User: The target is a DDE-type integrase/transposase/recombinase from Bacteroidota.

Target sequence: MDIERPDSVWVSDITYVGTRTNPSYLALVTDAYSKKIVGYNVSTSLSVDGSLKALKMALNNRKQRQYPLIHHSDRGLQYCSNDYQKLLNDNDITPSRTPTKIQ

Starting nanobody: QVQLQESGGGLVQAGGSLRLSCAASGSTYNILIMGWYRQAPGKQRELVAHSNIEGNTQYADSVKGRFTISRDNAKNTVYLQMNSLKPEDTAVYYCNAFQRINRNYAEDYWGQGTQVTVSS

Folding the sequences together gives this model.
């Protein structure tokens, strides 16, 4: 499927920052067409709250709601959580998730 | 490597204003987030504000409405406009940047810090 415009596919991931003894976690929501980060959060934990904050920022930045929006991620605990899925559903965003490992 | 150079700190009376600047130099590709943290004596370093390259921002609750972060991407420079300063804003303010190295990892960089002192 060709991605032809912004706000058609968002990709979420978590990027690790720093050291194992003093880590930070960067939750990102990236627009697959523009490659721009439309939502982010930096926290000291991997809790779902960080991923939720990043998604909420992306929702506040959403320019249009006329076209379908797919949210893609791995199957991390954050993205499979009830709170995260509810936020996607409440905003008419279709989740897409890959297996934890690539074949 | 990324080097961060802060400026704009100083002494100001309560109710006053200061503007901090931080310029990034070196290998500045993929600097996703720039911002400010602060640390008062005897306290842990805390977020003040940060901004991504797209202009999306986050603020600590204690500074919302008084501080404004802005970013000049052409100069790789971030600014913190601090208005209505209070004695509790007294701290060393550190510039911070997150550079994405690959999809799984980012490096953080820190400036040397600039002292902000707000007298009553």
């Amino acid at each position: 499927m060709d991605i032809e415009r912004p706000d058609s596919v968002w990709v979420s991931d978590i990027t690790y920052v720093g050291t194992r003894t003093n880590p930070s976690y960067l939750a990102l929501v990236t627009d697959a067409y523009s490659k721009k980060i439309v939502g982010y959060n930096v926290s000291t934990s991997l809790s779902v709250d960080g991923s939720l904050k990043a998604l909420k920022m992306a929702l506040n930045n959403r320019k249009q709601r006329q076209y379908p929006l797919i949210h893609h991620s791995d199957r991390g605990l954050q993205y499979c959580s009830n709170d995260y899925q509810k936020l996607l559903n409440d905003n008419d965003i279709t989740p897409s998730r890959t297996p934890t490992k690539i074949q | 490597q990324v080097q961060l150079q802060e400026s704009g700190g100083g002494l100001v009376q309560a109710g006053g204003s200061l503007r901090l600047s931080c310029a990034a130099s070196g290998s500045t590709y993929n600097i996703l987030i720039m911002g400010w943290y602060r640390q008062a004596p005897g306290k842990q370093r805390e977020l003040v504000a940060h901004s991504n390259i797209e202009g999306n921002t986050q603020y600590a609750d204690s500074v919302k409405g008084r501080f404004t972060i802005s970013r000049d991407n052409a100069k790789n420079t971030v600014y913190l406009q601090m208005n209505s300063l209070k004695p509790e804003d007294t701290a060393v303010y550190y510039c911070n940047a997150f550079q994405r190295i690959n999809r799984n990892y980012a490096e953080d960089y820190w400036g040397q810090g600039t002292q902000v002192t707000v007298s009553s």

All structures and effects discussed here are computed predictions, not measurements. As a first step, what does Leu32Arg/Glu54Asp/Ala106Glu do in the binder?

Expert: It is predicted to weaken binding. Originally, Leu32 in CDR1 touches target Ile37, Glu54 in CDR2 lies against target Lys36, and Ala106 in CDR3 pairs its backbone with target Tyr16. The variant cannot be placed reliably, so the cause is unclear. The starting design remains the current lead.

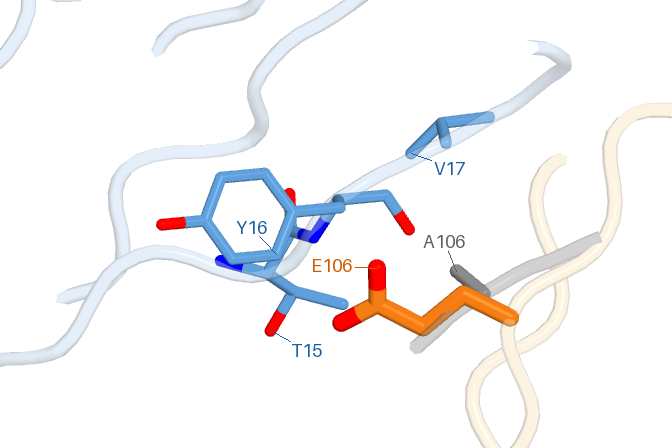
Ala106Glu overlaid on the earlier pose near target Tyr16 and Val17, with the old side chain gray, the new one orange and target residues blue. Here and below, any dashes link polar atoms that lie close in one sampled model; a bond that most other predictions lack is treated as absent in the text.

User: What about Tyr105His in CDR3?

Expert: This substitution is predicted to destabilize the complex. Tyr105 rests against target Tyr16, and the smaller, more polar histidine may replace it poorly, though the variant's position is too uncertain to tell.

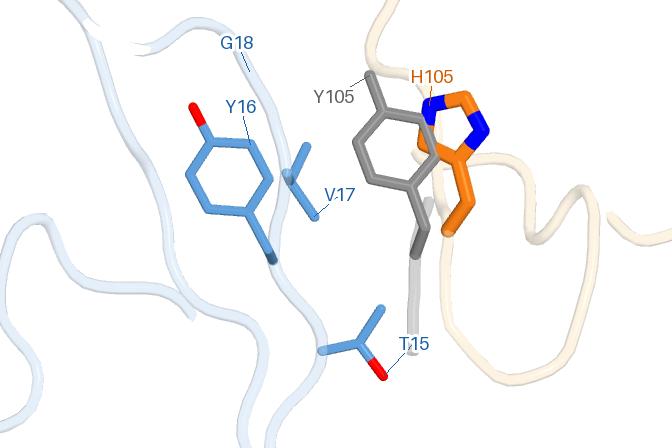
Tyr105His beside target Thr15, Tyr16, Val17 and Gly18.

User: And Gln58Thr in CDR2?

Expert: Weaker binding is predicted. Gln58 hydrogen-bonds to target Asn41. Threonine may be too short to reach that far, but no dependable binding geometry emerges to confirm this.

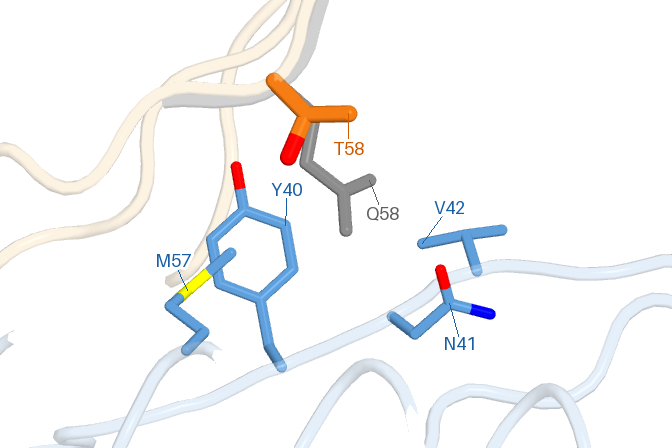
Gln58Thr overlaid on the earlier pose near target Tyr40 and Asn41.

User: How does Gln58Tyr/Arg100Thr fare?

Expert: The pair is predicted to destabilize the complex. Besides replacing the glutamine that bonds to target Asn41, it removes a CDR3 arginine that forms a salt bridge with target Asp13 and a hydrogen bond with target Thr15. Threonine cannot supply that charge, but the new contacts are unresolved and either substitution could be responsible.

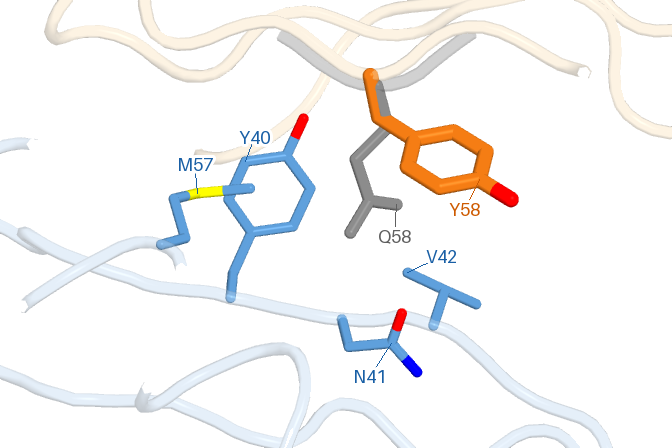
Gln58Tyr overlaid on the earlier pose near target Asn41 and Met57.

User: What follows from Thr28Ile/Glu54Asp/Gln58Lys?

Expert: Binding is predicted to weaken. Thr28 in CDR1 has no consistent partner, while Glu54 and Gln58 meet target Lys36 and Asn41. Without a trustworthy placement for the variant, contacts cannot explain the loss.

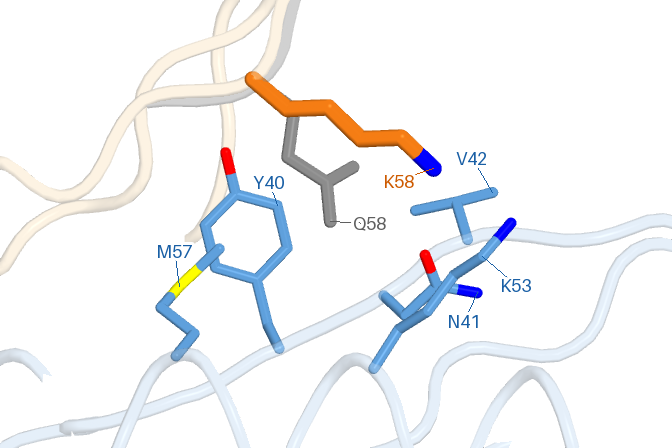
Gln58Lys overlaid on the earlier pose near target Tyr40, Asn41 and Met57.

User: And Asn56His/Gln58Tyr?

Expert: This step is also predicted to weaken binding, so the starting design stays. Asn56 in CDR2 touches target Met57 and hydrogen-bonds to target Tyr40 and Asn61, while Gln58 reaches target Asn41. Two rings might crowd this patch, although how the variant sits is uncertain.

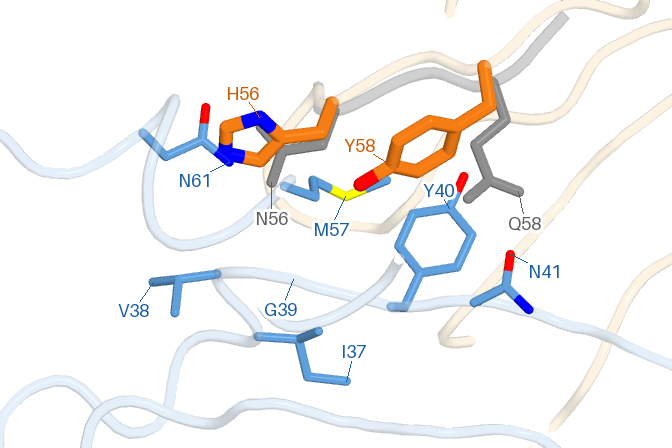
Asn56His/Gln58Tyr overlaid on the earlier pose near target Tyr40, Met57 and Asn61.

User: What does Phe98Ile do in CDR3?

Expert: It is predicted to strengthen binding and becomes the current lead. Isoleucine keeps phenylalanine's hydrophobic contacts with target Val17 and Val42. Elsewhere, binder Glu54 now touches target Ile37, and binder Ala106 touches target Val17. The smaller side chain may let the neighboring loops settle closer.

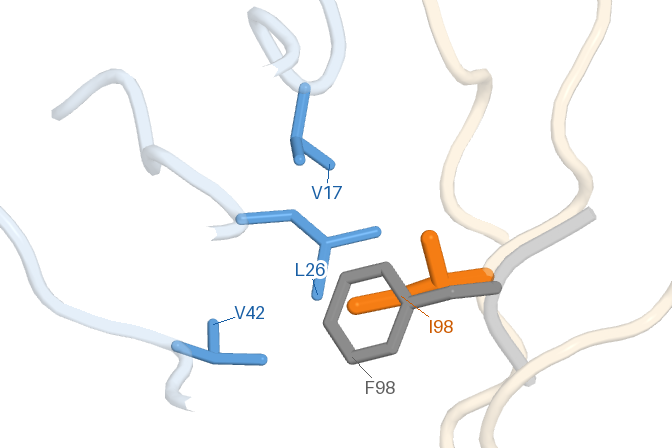
Phe98Ile among target Val17, Leu26 and Val42.

User: On that background, what about His50Ala/Ser51Asn/Tyr105Arg?

Expert: A less stable complex is predicted. In CDR2, His50 and Ser51 both hydrogen-bond to target Tyr40, which their replacements only graze. Arg105 likewise only brushes target Tyr16, where tyrosine made close contact. Binder Arg100 also loses target Asp13 and Thr15, suggesting a wider loosening that cannot be assigned to one substitution.

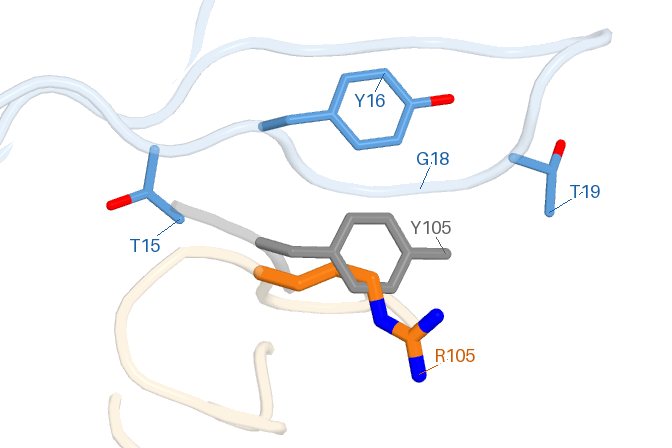
Tyr105Arg near target Thr15, Tyr16 and Gly18.

User: What does Glu54Asp do alone?

Expert: Predicted binding is essentially unchanged, and the current lead keeps glutamate. The shorter aspartate retains the charge and the contact with target Lys36, while exchanging packing against target Ile37 for a hydrogen bond to its backbone, apparently an even trade.

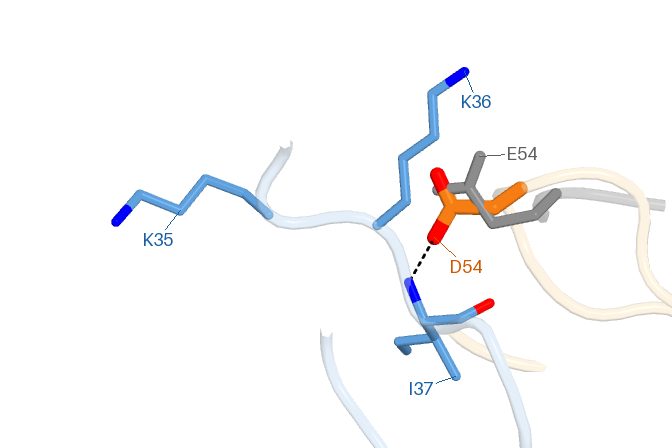
Glu54Asp beside target Lys35, Lys36 and Ile37.

User: How about Ile53Lys/Gln58His, both in CDR2?

Expert: Together they are predicted to stabilize the complex, and both carry forward. Gln58 meets target Asn41 and Met57 beforehand. Histidine gives up the former, keeps the latter, and lies against target Tyr40 while bonding to its backbone, a dual role suited to a compact polar ring. Binder position 53 has no consistent contact before or after, but neighboring Glu54 gains a bond to the backbone of target Ile37, so either substitution may contribute.

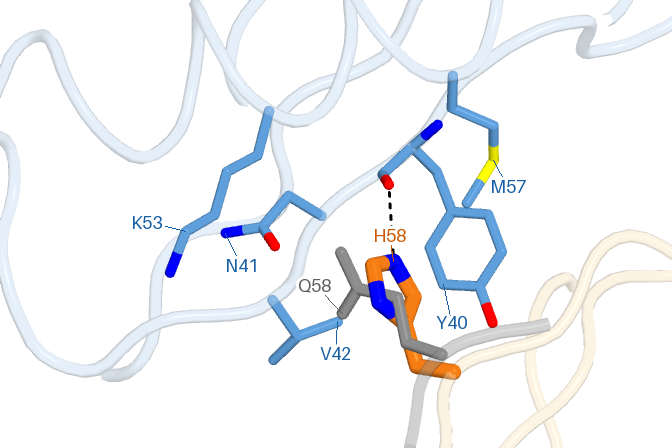
Gln58His near target Tyr40, Asn41 and Met57.

User: What happens with Tyr105His/Ala106Phe/Asp108Asn?

Expert: This CDR3 step is predicted to weaken binding sharply. In the current lead, Tyr105 contacts target Gly18, Ala106 pairs with the backbone of target Tyr16 and Gly18, and both Ala106 and Asp108 touch target Val17. A bulky phenylalanine could disrupt that close pairing, but the variant has no reliable arrangement, and Tyr105His was already unfavorable alone.

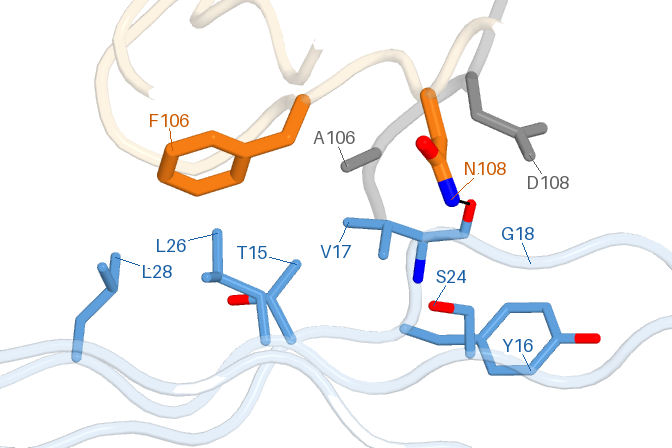
Ala106Phe/Asp108Asn near target Tyr16, Val17 and Gly18.

User: And Ser51Thr/Asn52Ser/Glu54Asp in CDR2?

Expert: Binding is predicted to strengthen, making this the current lead. Thr51 preserves the backbone hydrogen bond to target Tyr40. Ser52 stays against that tyrosine and touches target Ile37 instead of bonding to its backbone, while Asp54 keeps its own bond there. Binder Lys53 now contacts target Ile37 and bonds to the backbone of target Lys35. In exchange, binder Asn56 loses its bond to target Asn61, and binder His58 leaves target Tyr40.

CDR2 may fit the target's loop better overall. Since Glu54Asp was neutral earlier, the gain plausibly involves the other substitutions or the combination.

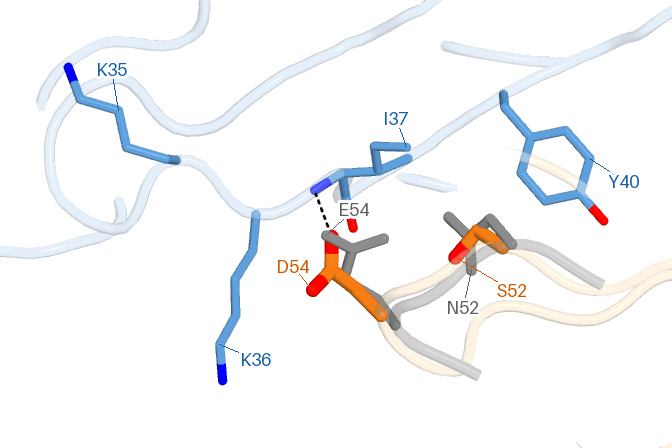
Asn52Ser/Glu54Asp beside target Lys35, Lys36, Ile37 and Tyr40.

User: What is the effect of Asn102Arg in CDR3?

Expert: Predicted stability stays about level, so it is not kept. Asparagine only skims target Thr15, and arginine finds no lasting partner. Binder Asn104 gains a bond to the backbone of target Ile14, perhaps offsetting the contacts that binder Arg103 and Tyr105 lose with target Thr15 and Gly18.

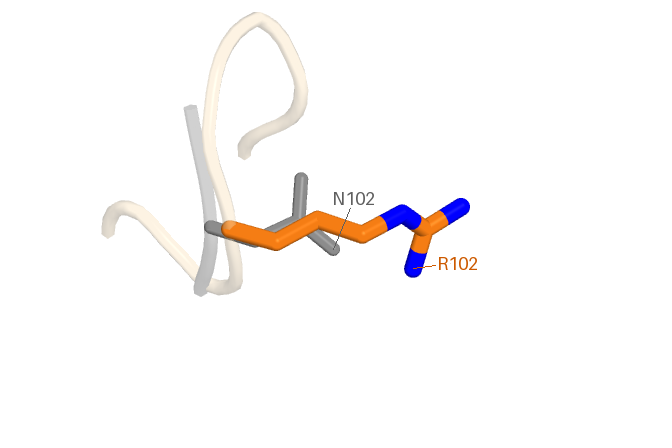
Asn102Arg, with no target residue close enough to draw.

User: What about Ser52Asn/Asn56Phe?

Expert: The pair is predicted to destabilize the complex. Asn52 recovers its bond to the backbone of target Ile37. Phe56 keeps target Ile37 and Met57 and adds Val38 and Asn61, but loses Tyr40. That loss may matter, though neither substitution is isolated.

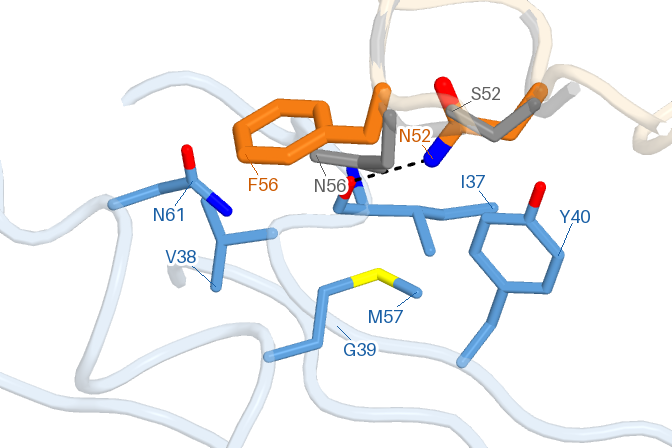
Ser52Asn/Asn56Phe near target Ile37, Tyr40 and Met57.

User: And Asn56Ser by itself?

Expert: It is predicted to weaken binding. Asn56 nestles against target Ile37, Tyr40 and Met57. Serine hydrogen-bonds to target Asn61 and the Ile37 backbone, but retains packing only with Tyr40. Filling this space appears to matter more than adding hydrogen bonds.

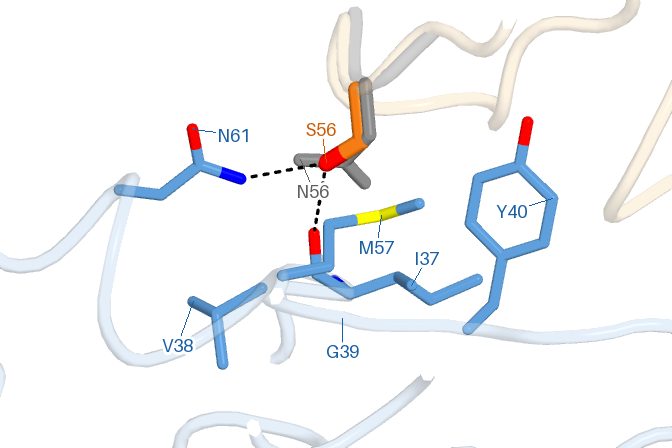
Asn56Ser near target Ile37, Tyr40, Met57 and Asn61.

User: How does Leu32Pro/Ile98Tyr/Arg100Thr turn out?

Expert: A large destabilization is predicted. Tyr98 still contacts target Val17 and Val42, but Pro32 keeps little of leucine's contact with target Ile37, and Thr100 loses the links to target Asp13 and Thr15. Binder Lys53 and Tyr105 lose contacts too. The missing charge and proline's backbone constraint are plausible causes, though the bulkier Tyr98 may share the blame.

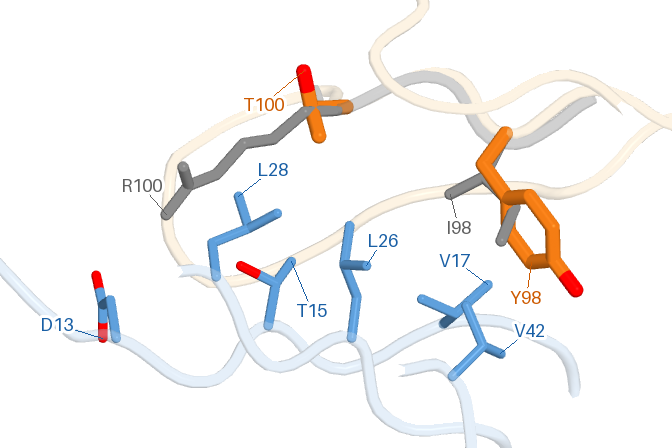
Ile98Tyr/Arg100Thr near target Asp13, Thr15, Val17 and Val42.

User: What does His50Ile/Asn56Ile do?

Expert: It is predicted to weaken binding greatly. Ile50 keeps the packing and backbone bond with target Tyr40 but cannot make histidine's side-chain hydrogen bond. Ile56 touches target Tyr40, Met57 and Asn61 while leaving Ile37, and binder Ile33 loses target Leu26. This patch seems to need polarity and shape that the paired isoleucines lack.

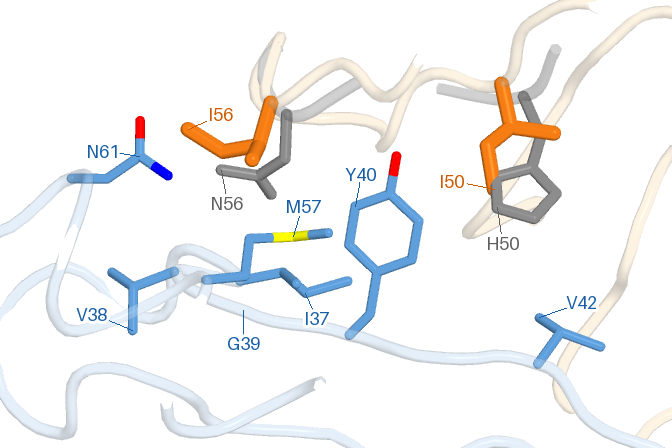
His50Ile/Asn56Ile near target Ile37, Tyr40 and Met57.

User: Which design is best overall?

Expert: The current lead, carrying Ser51Thr/Asn52Ser/Ile53Lys/Glu54Asp/Gln58His/Phe98Ile, is predicted to bind far more strongly than the start, with a confidently modelled interface.

Its sequence: QVQLQESGGGLVQAGGSLRLSCAASGSTYNILIMGWYRQAPGKQRELVAHTSKDGNTHYADSVKGRFTISRDNAKNTVYLQMNSLKPEDTAVYYCNAIQRINRNYAEDYWGQGTQVTVSS

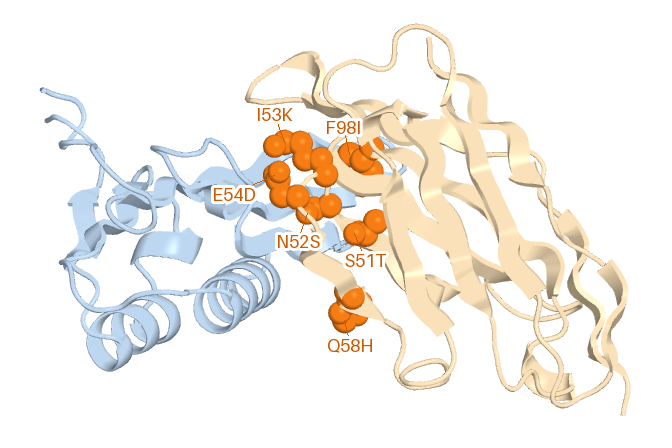
The final complex, with the target pale blue, the binder pale orange and side chains that differ from the start as orange spheres.

User: What does this target want from a binder?

Expert: The predictions favor a binder that holds two patches. Along the target's stretch from Asp13 to Gly18, they favor backbone pairing through binder Asn104 and a small Ala106, with tyrosine between them, and positive charge from binder Arg100 and Arg103 facing target Asp13. Against target Val17 and Val42, binder position 98 does better with isoleucine than phenylalanine.

Around target Ile37 and Tyr40, they favor hydrophobic Leu32 and Ile33 in CDR1 and a polar, closely fitting CDR2. That means binder His50 and Thr51 bonding to target Tyr40, a small Ser52, Lys53 and Asp54 bonding to the target loop's backbone, and asparagine at 56. Binder position 54 tolerates either acid, while the support for Thr51, Ser52, Lys53 and His58 comes only from combined substitutions.

The predictions directly disfavor Asn56Ser, Gln58Thr and Tyr105His. Less certainly, because the evidence comes from combinations, they argue against removing binder His50 or Arg100, putting proline at 32, or placing bulky side chains at 56 or 106.